Client: The target is a PepSY domain-containing protein from Terriglobia, possibly just one domain of it: MIDVKQAVQIAKAKAIEILEKNSSTLEEIEREMYKGRDVWFITLSVPRDVEELPVMARLSADPLQYKRFLIDAETGELAAIQLRETASR

The starting binder is a nanobody, numbered sequentially along its chain: DVQLVESGGGVVQPGGSLRLSCVASGYTFGNQAAGWYRQAPGKEREKVAHITSSGFTEYADSAKGRFTISRDESKNTVYLQMNSLRPEDTAAYYCRAFDDSKQELYWGQGTLVTVSS

Folding the sequences together gives this model.
Amino acid sequence: MIDVKQAVQIAKAKAIEILEKNSSTLEEIEREMYKGRDVWFITLSVPRDVEELPVMARLSADPLQYKRFLIDAETGELAAIQLRETASR
Amino acid sequence: DVQLVESGGGVVQPGGSLRLSCVASGYTFGNQAAGWYRQAPGKEREKVAHITSSGFTEYADSAKGRFTISRDESKNTVYLQMNSLRPEDTAAYYCRAFDDSKQELYWGQGTLVTVSS
């Protein structure tokens, strides 16, 4: 069993290891059943690579990308990383 | 110690408006993420609104177009402006904060909103 703090630490470590993002910020925490498993959904923001966007899109782009890390609450295993988009405003 | 204190709840007629406030002590919102959740009797707590560390906002489908989350850093306060209220918005409303530096989350004690004629 892992608690919320451990889940966040795992997610931040995976952001470095898998996404090569050394800077991340905790945005949201949820706990839900996923494919029959009890899972922490840890949303981290990481810097967006704005140079990959069309010039006009850069003017309104969120400077952050949001990744949802699915961490098994019993084992601490990373089950998935999902892209999460926010609504603009 | 960290405290989140909600206020602004009450009884209102359908179609009315309320503004909820969440004031923090022992913790500074700054540009950190925060959200509003609600729980109606006999139902699970659900997300209503969320504001990200970059100031972008998200809303539950039931809240879109009617509710607005905002943050005032100078008052260390997060708001939920609720317009066009409906009986199904009746719930306890909770402020939630996400502390990146301590890798923790905080909940307020809640404020009750009742929408009835």

Consultant: The structures and binding outcomes here are all computed, with no affinity measurements behind them.

Client: The binder's Asp100, in CDR3, forms a salt bridge with target Lys12, rests against Thr25 and Leu26, and hydrogen-bonds to the Leu26 backbone. Is aspartate 100 to glutamate likely to harm binding?

Consultant: Yes, likely harmful. No reliable complex emerges. The charge is unchanged, so the extra methylene may push the carboxylate out of register with its partners.

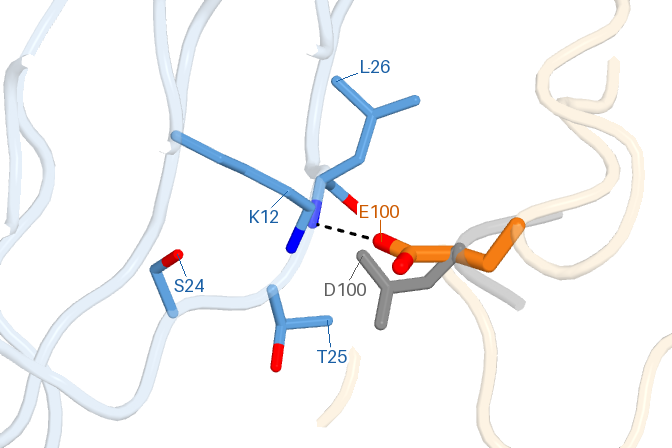
Aspartate 100 to glutamate beside target Lys12, Thr25 and Leu26, with the old side chain gray, the new one orange and target residues blue. Only one of the repeated predictions is pictured each time, with dashes for its possible hydrogen bonds; the discussion ignores those that don't recur across predictions.

Client: In CDR2, binder Ser53 hydrogen-bonds to target Glu27 through both backbone and side chain. Label serine 53 to threonine as gain, loss or neutral.

Consultant: Neutral, as predicted. Threonine keeps those bonds and also leans on Glu27. The shared hydroxyl seems to matter more than the added methyl.

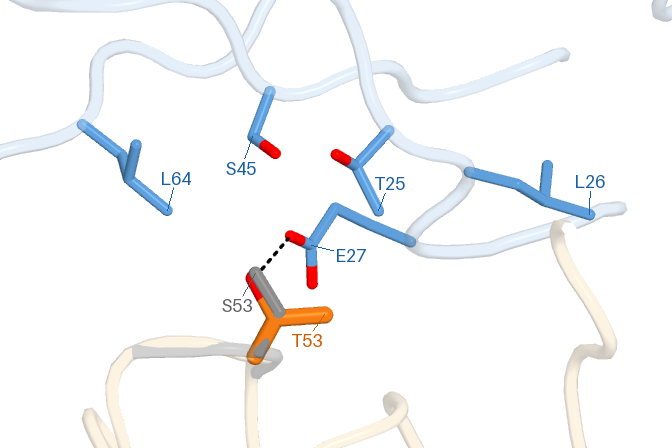
Serine 53 to threonine near target Thr25, Glu27 and Leu64.

Client: Binder Phe98, in CDR3, lies along the target strand from Leu26 to Ile29. What is the expected effect of phenylalanine 98 to tryptophan?

Consultant: It is expected to diminish binding. The binder's placement becomes uncertain, perhaps because the larger ring does not fit against the strand.

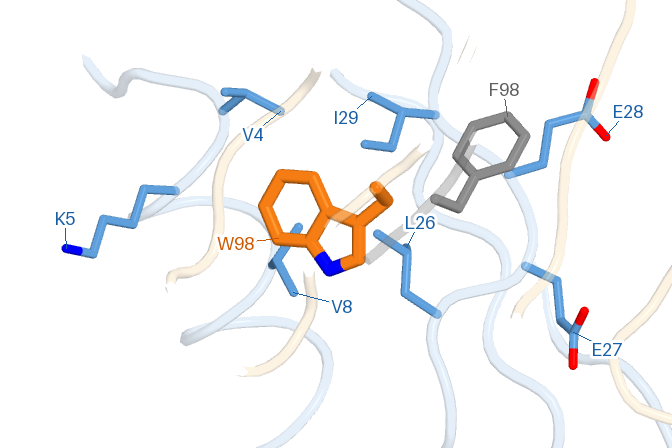
Phenylalanine 98 to tryptophan beside target Leu26 through Ile29.

Client: The binder's Glu104, in CDR3, only grazes target Lys5 and Leu26. Is the interaction likely to be reinforced by glutamate 104 to methionine?

Consultant: No, likely left as is. Methionine just brushes target Leu26 and Ile29, probably too exposed for its hydrophobicity to help.

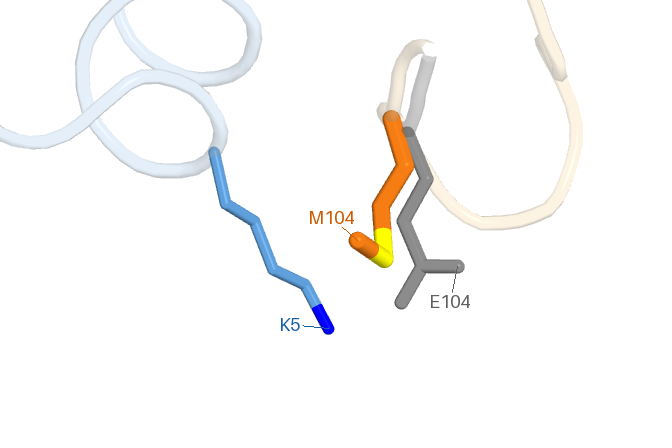
Glutamate 104 to methionine near target Lys5.

Client: The next candidate combines threonine 52 to glutamine, serine 53 to asparagine and glutamine 103 to methionine. Binder Thr52 touches and hydrogen-bonds to target Tyr66, Ser53 bonds to target Glu27, and Gln103 meets Val8 and bonds to Gln9 on the target helix. Is this likely to be harmful?

Consultant: Yes, likely harmful. There is no dependable binding arrangement. Disturbed hydrogen bonds could explain it, but no single change can be blamed.

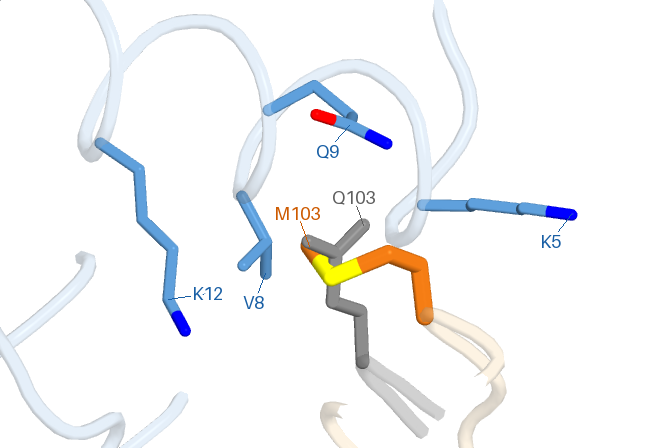
Glutamine 103 to methionine beside target Lys5, Val8, Gln9 and Lys12.

Client: Back at binder Asp100, which pairs with target Lys12 and the Leu26 backbone: is aspartate 100 to arginine a gain, a loss or neutral?

Consultant: A predicted loss, with no convincing complex. Arginine would bring positive charge toward Lys12. Since glutamate also fares worse, the site appears to need both short reach and negative charge.

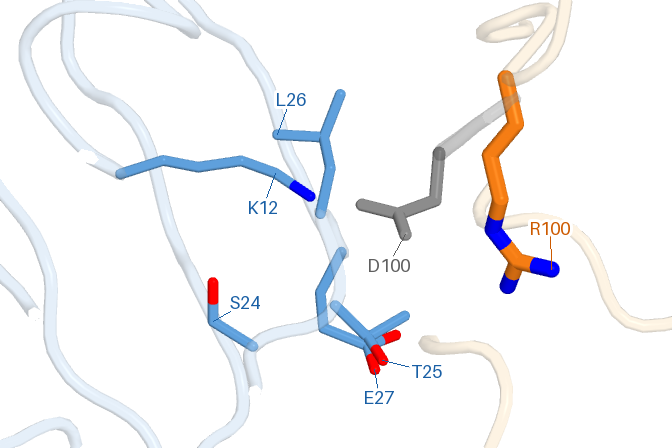
Aspartate 100 to arginine near target Lys12, Thr25 and Leu26.

Client: Binder Ser53 offers its hydroxyl to target Glu27. What effect do you expect from serine 53 to aspartate?

Consultant: Weaker binding is expected, and the docking is unresolved. Unlike serine or threonine, charged aspartate has no side-chain hydrogen to donate, and it probably repels Glu27.

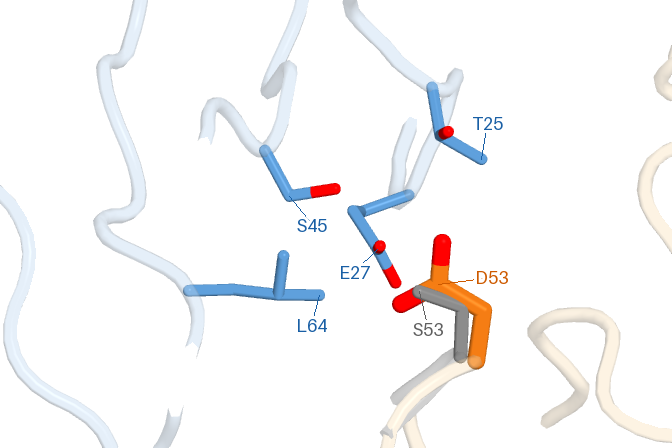
Serine 53 to aspartate, overlaid on the parent's pose, near target Thr25, Glu27 and Leu64.

Client: Is the interaction likely to be reinforced by phenylalanine 98 to glycine, where the binder's ring covers target Leu26 through Ile29?

Consultant: No, likely undermined. No trustworthy complex forms in the model. Removing the side chain presumably leaves a gap over the strand and may loosen CDR3.

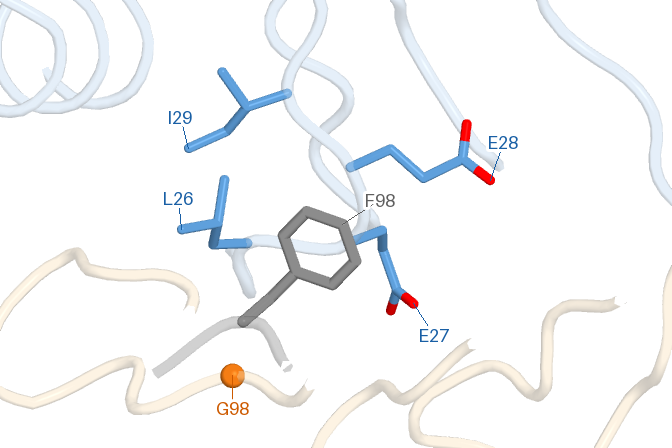
Phenylalanine 98 to glycine beside target Leu26 through Ile29.

Client: Now take glutamate 58 to glutamine, arginine 96 to methionine and phenylalanine 98 to arginine. Binder Glu58, in CDR2, pairs with target Arg84 and touches Thr86, but sits near the like-charged Glu28. Binder Arg96 skims target Ile29, and Phe98 covers the strand. Is the combination likely to hurt?

Consultant: Yes, likely harmful, leaving the binder without a well-defined position. Putting a charge in place of the hydrophobic ring is a plausible cause, though the changes cannot be separated.

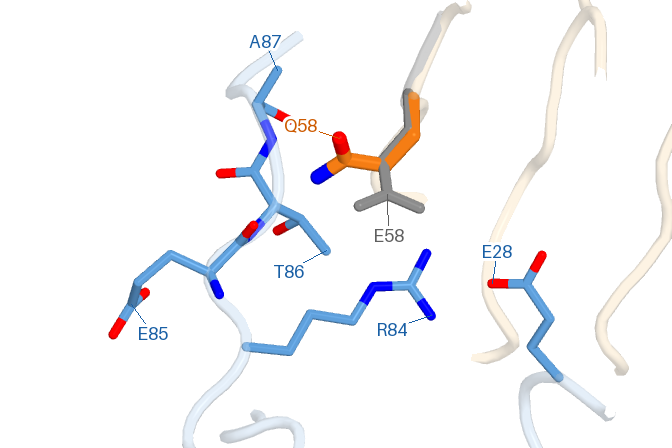
Glutamate 58 to glutamine, overlaid on the parent's pose, near target Glu28, Arg84 and Thr86.

Client: Binder Phe56, in CDR2, rests against target Asp62. How would you label phenylalanine 56 to leucine?

Consultant: Neutral in the prediction. Leucine meets target Tyr66, Thr86 and Arg89 instead, while binder Ser54 loses its hold on target Asp62, Pro63 and Leu64. The exchange may roughly balance.

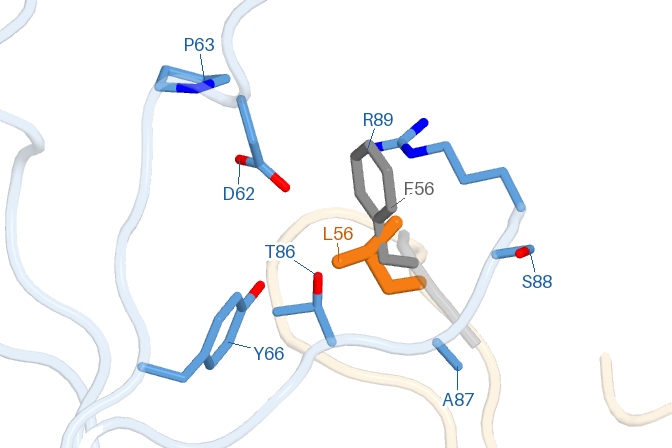
Phenylalanine 56 to leucine among target Asp62, Tyr66, Thr86 and Arg89.

Client: In the parent sequence, Ser54 hydrogen-bonds to target Asp62 and Tyr66 and nestles against Pro63 and Leu64. What should serine 54 to arginine do?

Consultant: It is expected to diminish binding. No credible arrangement appears. Arginine could in principle pair with Asp62, but it is probably too bulky for this spot.

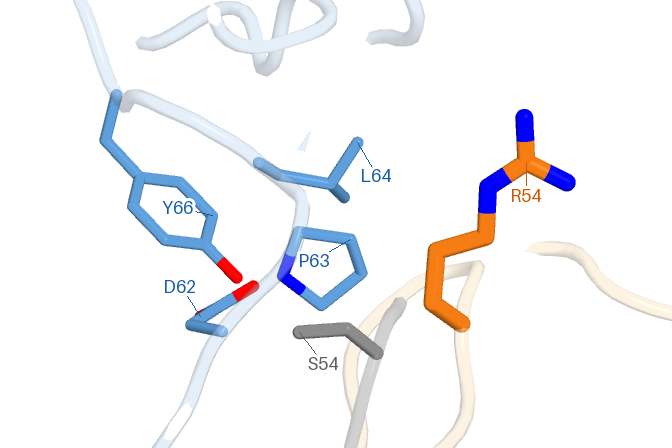
Serine 54 to arginine near target Asp62, Pro63, Leu64 and Tyr66.

Client: Binder Ala33, in CDR1, touches target Glu27, Thr52 bonds to target Tyr66, and Gln103 meets target Val8 and Gln9. Are alanine 33 to phenylalanine, threonine 52 to proline and glutamine 103 to isoleucine together likely to reinforce the interaction?

Consultant: No, likely undermined, with no reliable placement. Phenylalanine may crowd Glu27, proline may distort CDR2, and isoleucine gives up a hydrogen bond. Any of these could be responsible.

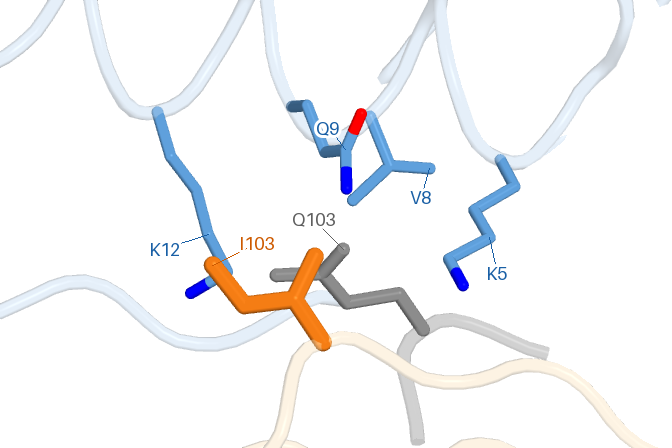
Glutamine 103 to isoleucine beside target Lys5, Val8, Gln9 and Lys12.

Client: Is glutamine 103 to histidine likely to be harmful, given the binder glutamine's contact with target Val8 and hydrogen bond to Gln9?

Consultant: No, likely beneficial. The hydrogen bond goes, but histidine settles against target Lys5, Val8 and Lys12. A flat, polar ring plausibly suits a helix face that mixes valine with lysine chains. This candidate becomes the parent sequence.

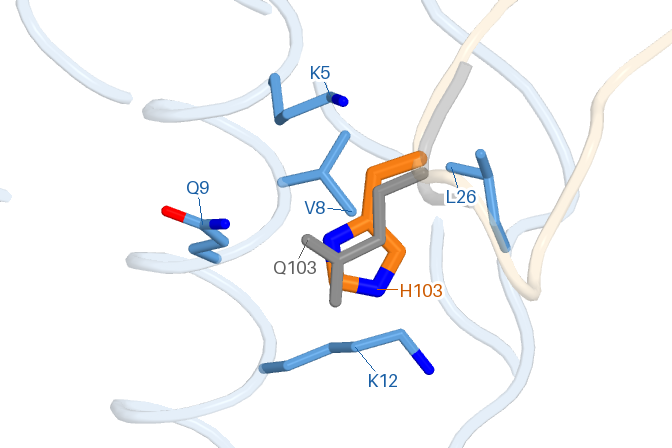
Glutamine 103 to histidine beside target Lys5, Val8, Gln9 and Lys12.

Client: With binder Phe98 still spanning target Leu26 through Ile29, is phenylalanine 98 to leucine a gain, a loss or neutral?

Consultant: A predicted gain, and it carries forward. Leucine covers the same stretch. Binder Arg96 gains a salt bridge with target Glu28, and His103 reaches target Gln9, although binder Ser54 and Phe56 shed some loop contacts. Considering tryptophan and glycine too, a medium-sized hydrophobic group seems to seat CDR3 best.

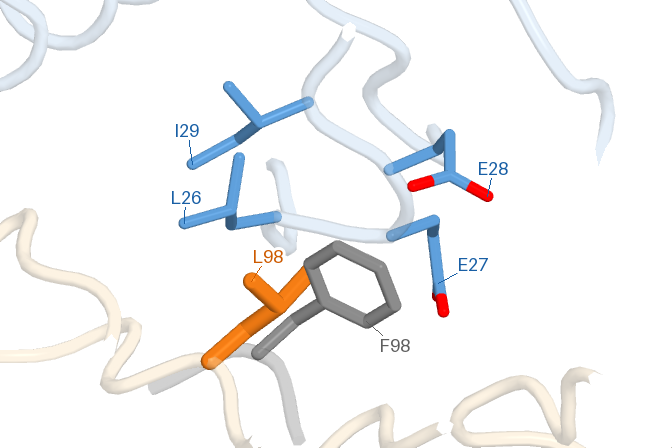
Phenylalanine 98 to leucine beside target Leu26 through Ile29.

Client: Binder Thr52 touches and hydrogen-bonds to target Tyr66. What is the expected effect of threonine 52 to methionine?

Consultant: It is expected to enhance binding. Methionine gives up the bond but contacts both Tyr66 and target Glu27. Its flexible, nonpolar chain probably fills the space between them better. The parent sequence takes this change too.

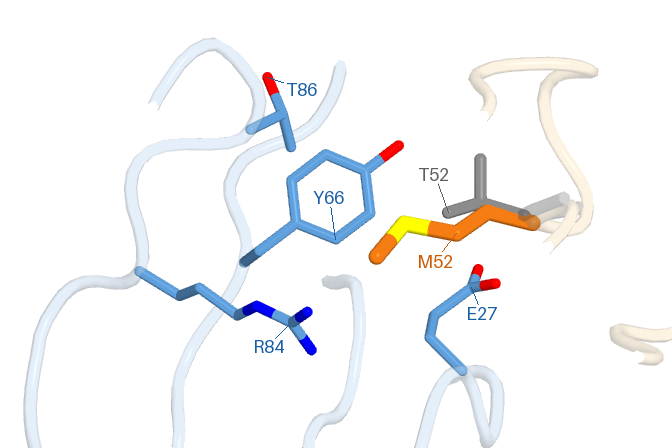
Threonine 52 to methionine near target Glu27 and Tyr66.

Client: In the current parent, Phe56 touches target Thr86, Glu58 pairs with target Arg84 while close to Glu28, and Glu104 pairs with target Lys5. Are phenylalanine 56 to asparagine, glutamate 58 to arginine and glutamate 104 to threonine likely to reinforce the interaction?

Consultant: Yes, likely reinforced, and all three are kept. Binder Asn56 and Thr104 make only glancing contact. Arg58 lies against target Arg84, despite their like charges, and Thr86, and hydrogen-bonds to the backbone of Glu85 and Thr86. Binder Tyr37 bonds to target Glu30, Arg96 switches from Glu28 to Glu30, and Met52 reaches Glu28. Removing negative charge near this acidic strand may help, but no change earns the credit alone.

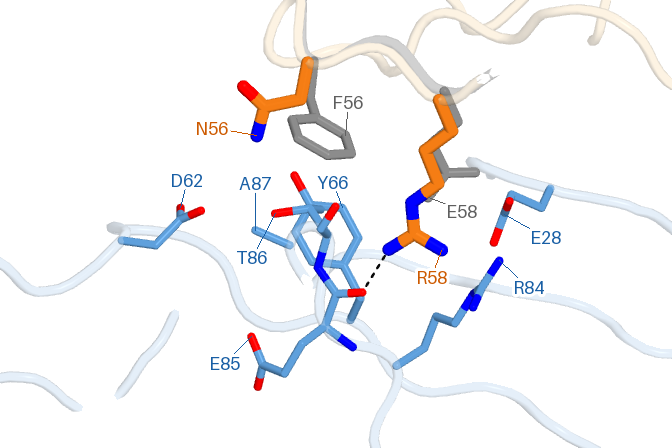
Glutamate 58 to arginine and phenylalanine 56 to asparagine near target Glu28, Tyr66 and Arg84 through Thr86.

Client: Binder Met52 now contacts target Glu27 and Glu28, Leu98 covers the strand, and His103 lies against target Lys5, Val8, Gln9 and Lys12. Are methionine 52 to proline, leucine 98 to phenylalanine and histidine 103 to leucine likely to be harmful together?

Consultant: Yes, and the predicted loss is large. No dependable complex remains. The candidate discards three residues that each helped individually, and proline may also strain CDR2, but their shares are unknown.

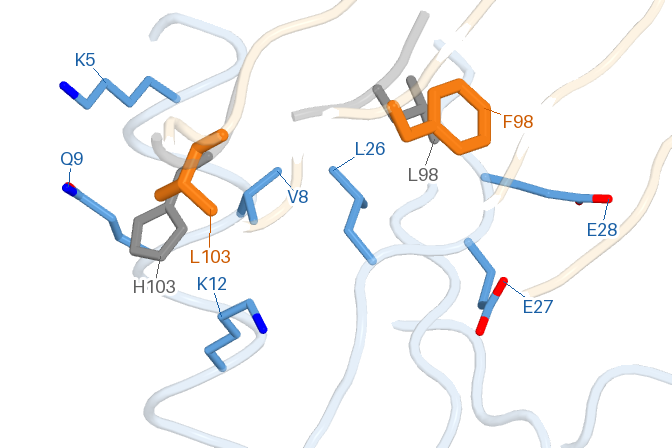
Histidine 103 to leucine and leucine 98 to phenylalanine near target Val8, Lys12 and Leu26 through Glu28.

Client: Binder Arg58 contacts target Arg84 and Thr86 and bonds to that loop's backbone. Label arginine 58 to glutamine.

Consultant: Predicted neutral. Glutamine only skims target Glu28, Arg84 and Thr86, so arginine's hydrogen bonds appear dispensable, or perhaps are offset by repulsion from Arg84. The parent keeps arginine.

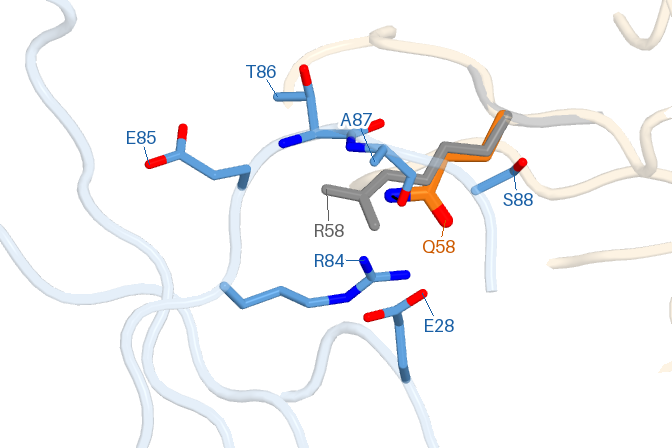
Arginine 58 to glutamine near target Glu28 and Arg84 through Thr86.

Client: Binder Gln32, in CDR1, has no consistent contact with the target. What do you expect from glutamine 32 to asparagine?

Consultant: Essentially no effect is expected, and the parent stays. Asparagine is also out of steady reach. Binder Arg58 trades contact with target Thr86 for a salt bridge with Glu28, without apparent benefit.

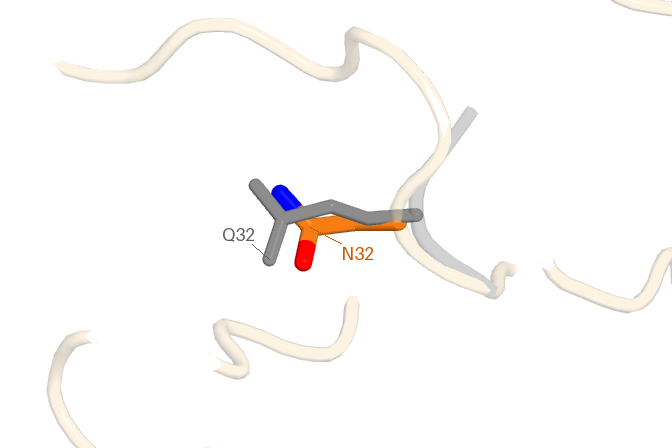
Glutamine 32 to asparagine, with no target residue close enough to draw.

Client: Which design comes out best overall?

Consultant: The one carrying Met52, Asn56, Arg58, Leu98, His103 and Thr104. It is predicted to bind far better than the start, with a confidently modelled interface: DVQLVESGGGVVQPGGSLRLSCVASGYTFGNQAAGWYRQAPGKEREKVAHIMSSGNTRYADSAKGRFTISRDESKNTVYLQMNSLRPEDTAAYYCRALDDSKHTLYWGQGTLVTVSS

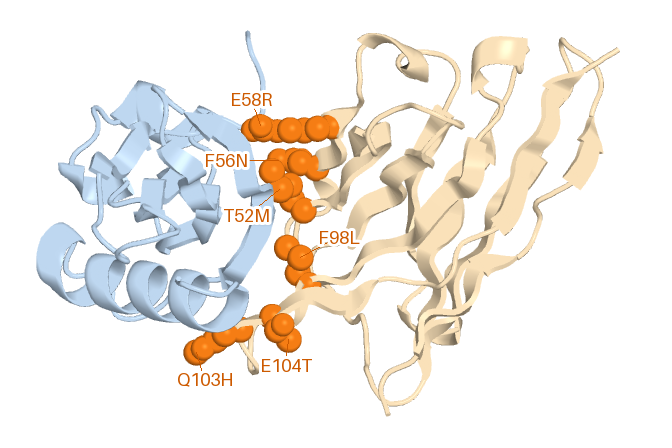
The whole final complex, with the target pale blue, the binder pale orange and side chains that differ from the start as orange spheres.

Client: So what does this target want from a binder?

Consultant: The predictions favor a close fit along the target strand from Leu26 to Glu30. That means a medium-sized hydrophobic residue such as leucine at binder position 98, methionine at 52 and a small hydroxyl at 53 facing target Glu27. Binder His50 bonds to the strand's backbone, while Tyr37, Lys47 and Arg96 engage its glutamates, though none of these is tested alone.

Toward the target helix, the models prefer histidine at binder position 103 and a short aspartate at 100, linking target Lys12 with the Leu26 backbone. Serine at binder position 54 suits target Tyr66. Binder positions 32, 56, 58 and 104 look more tolerant.

The predictions argue against tryptophan or glycine at binder position 98, a longer or positive side chain at 100, negative charge at 53 and arginine at 54. Proline at 52 is also suspect, although it appears only alongside other changes.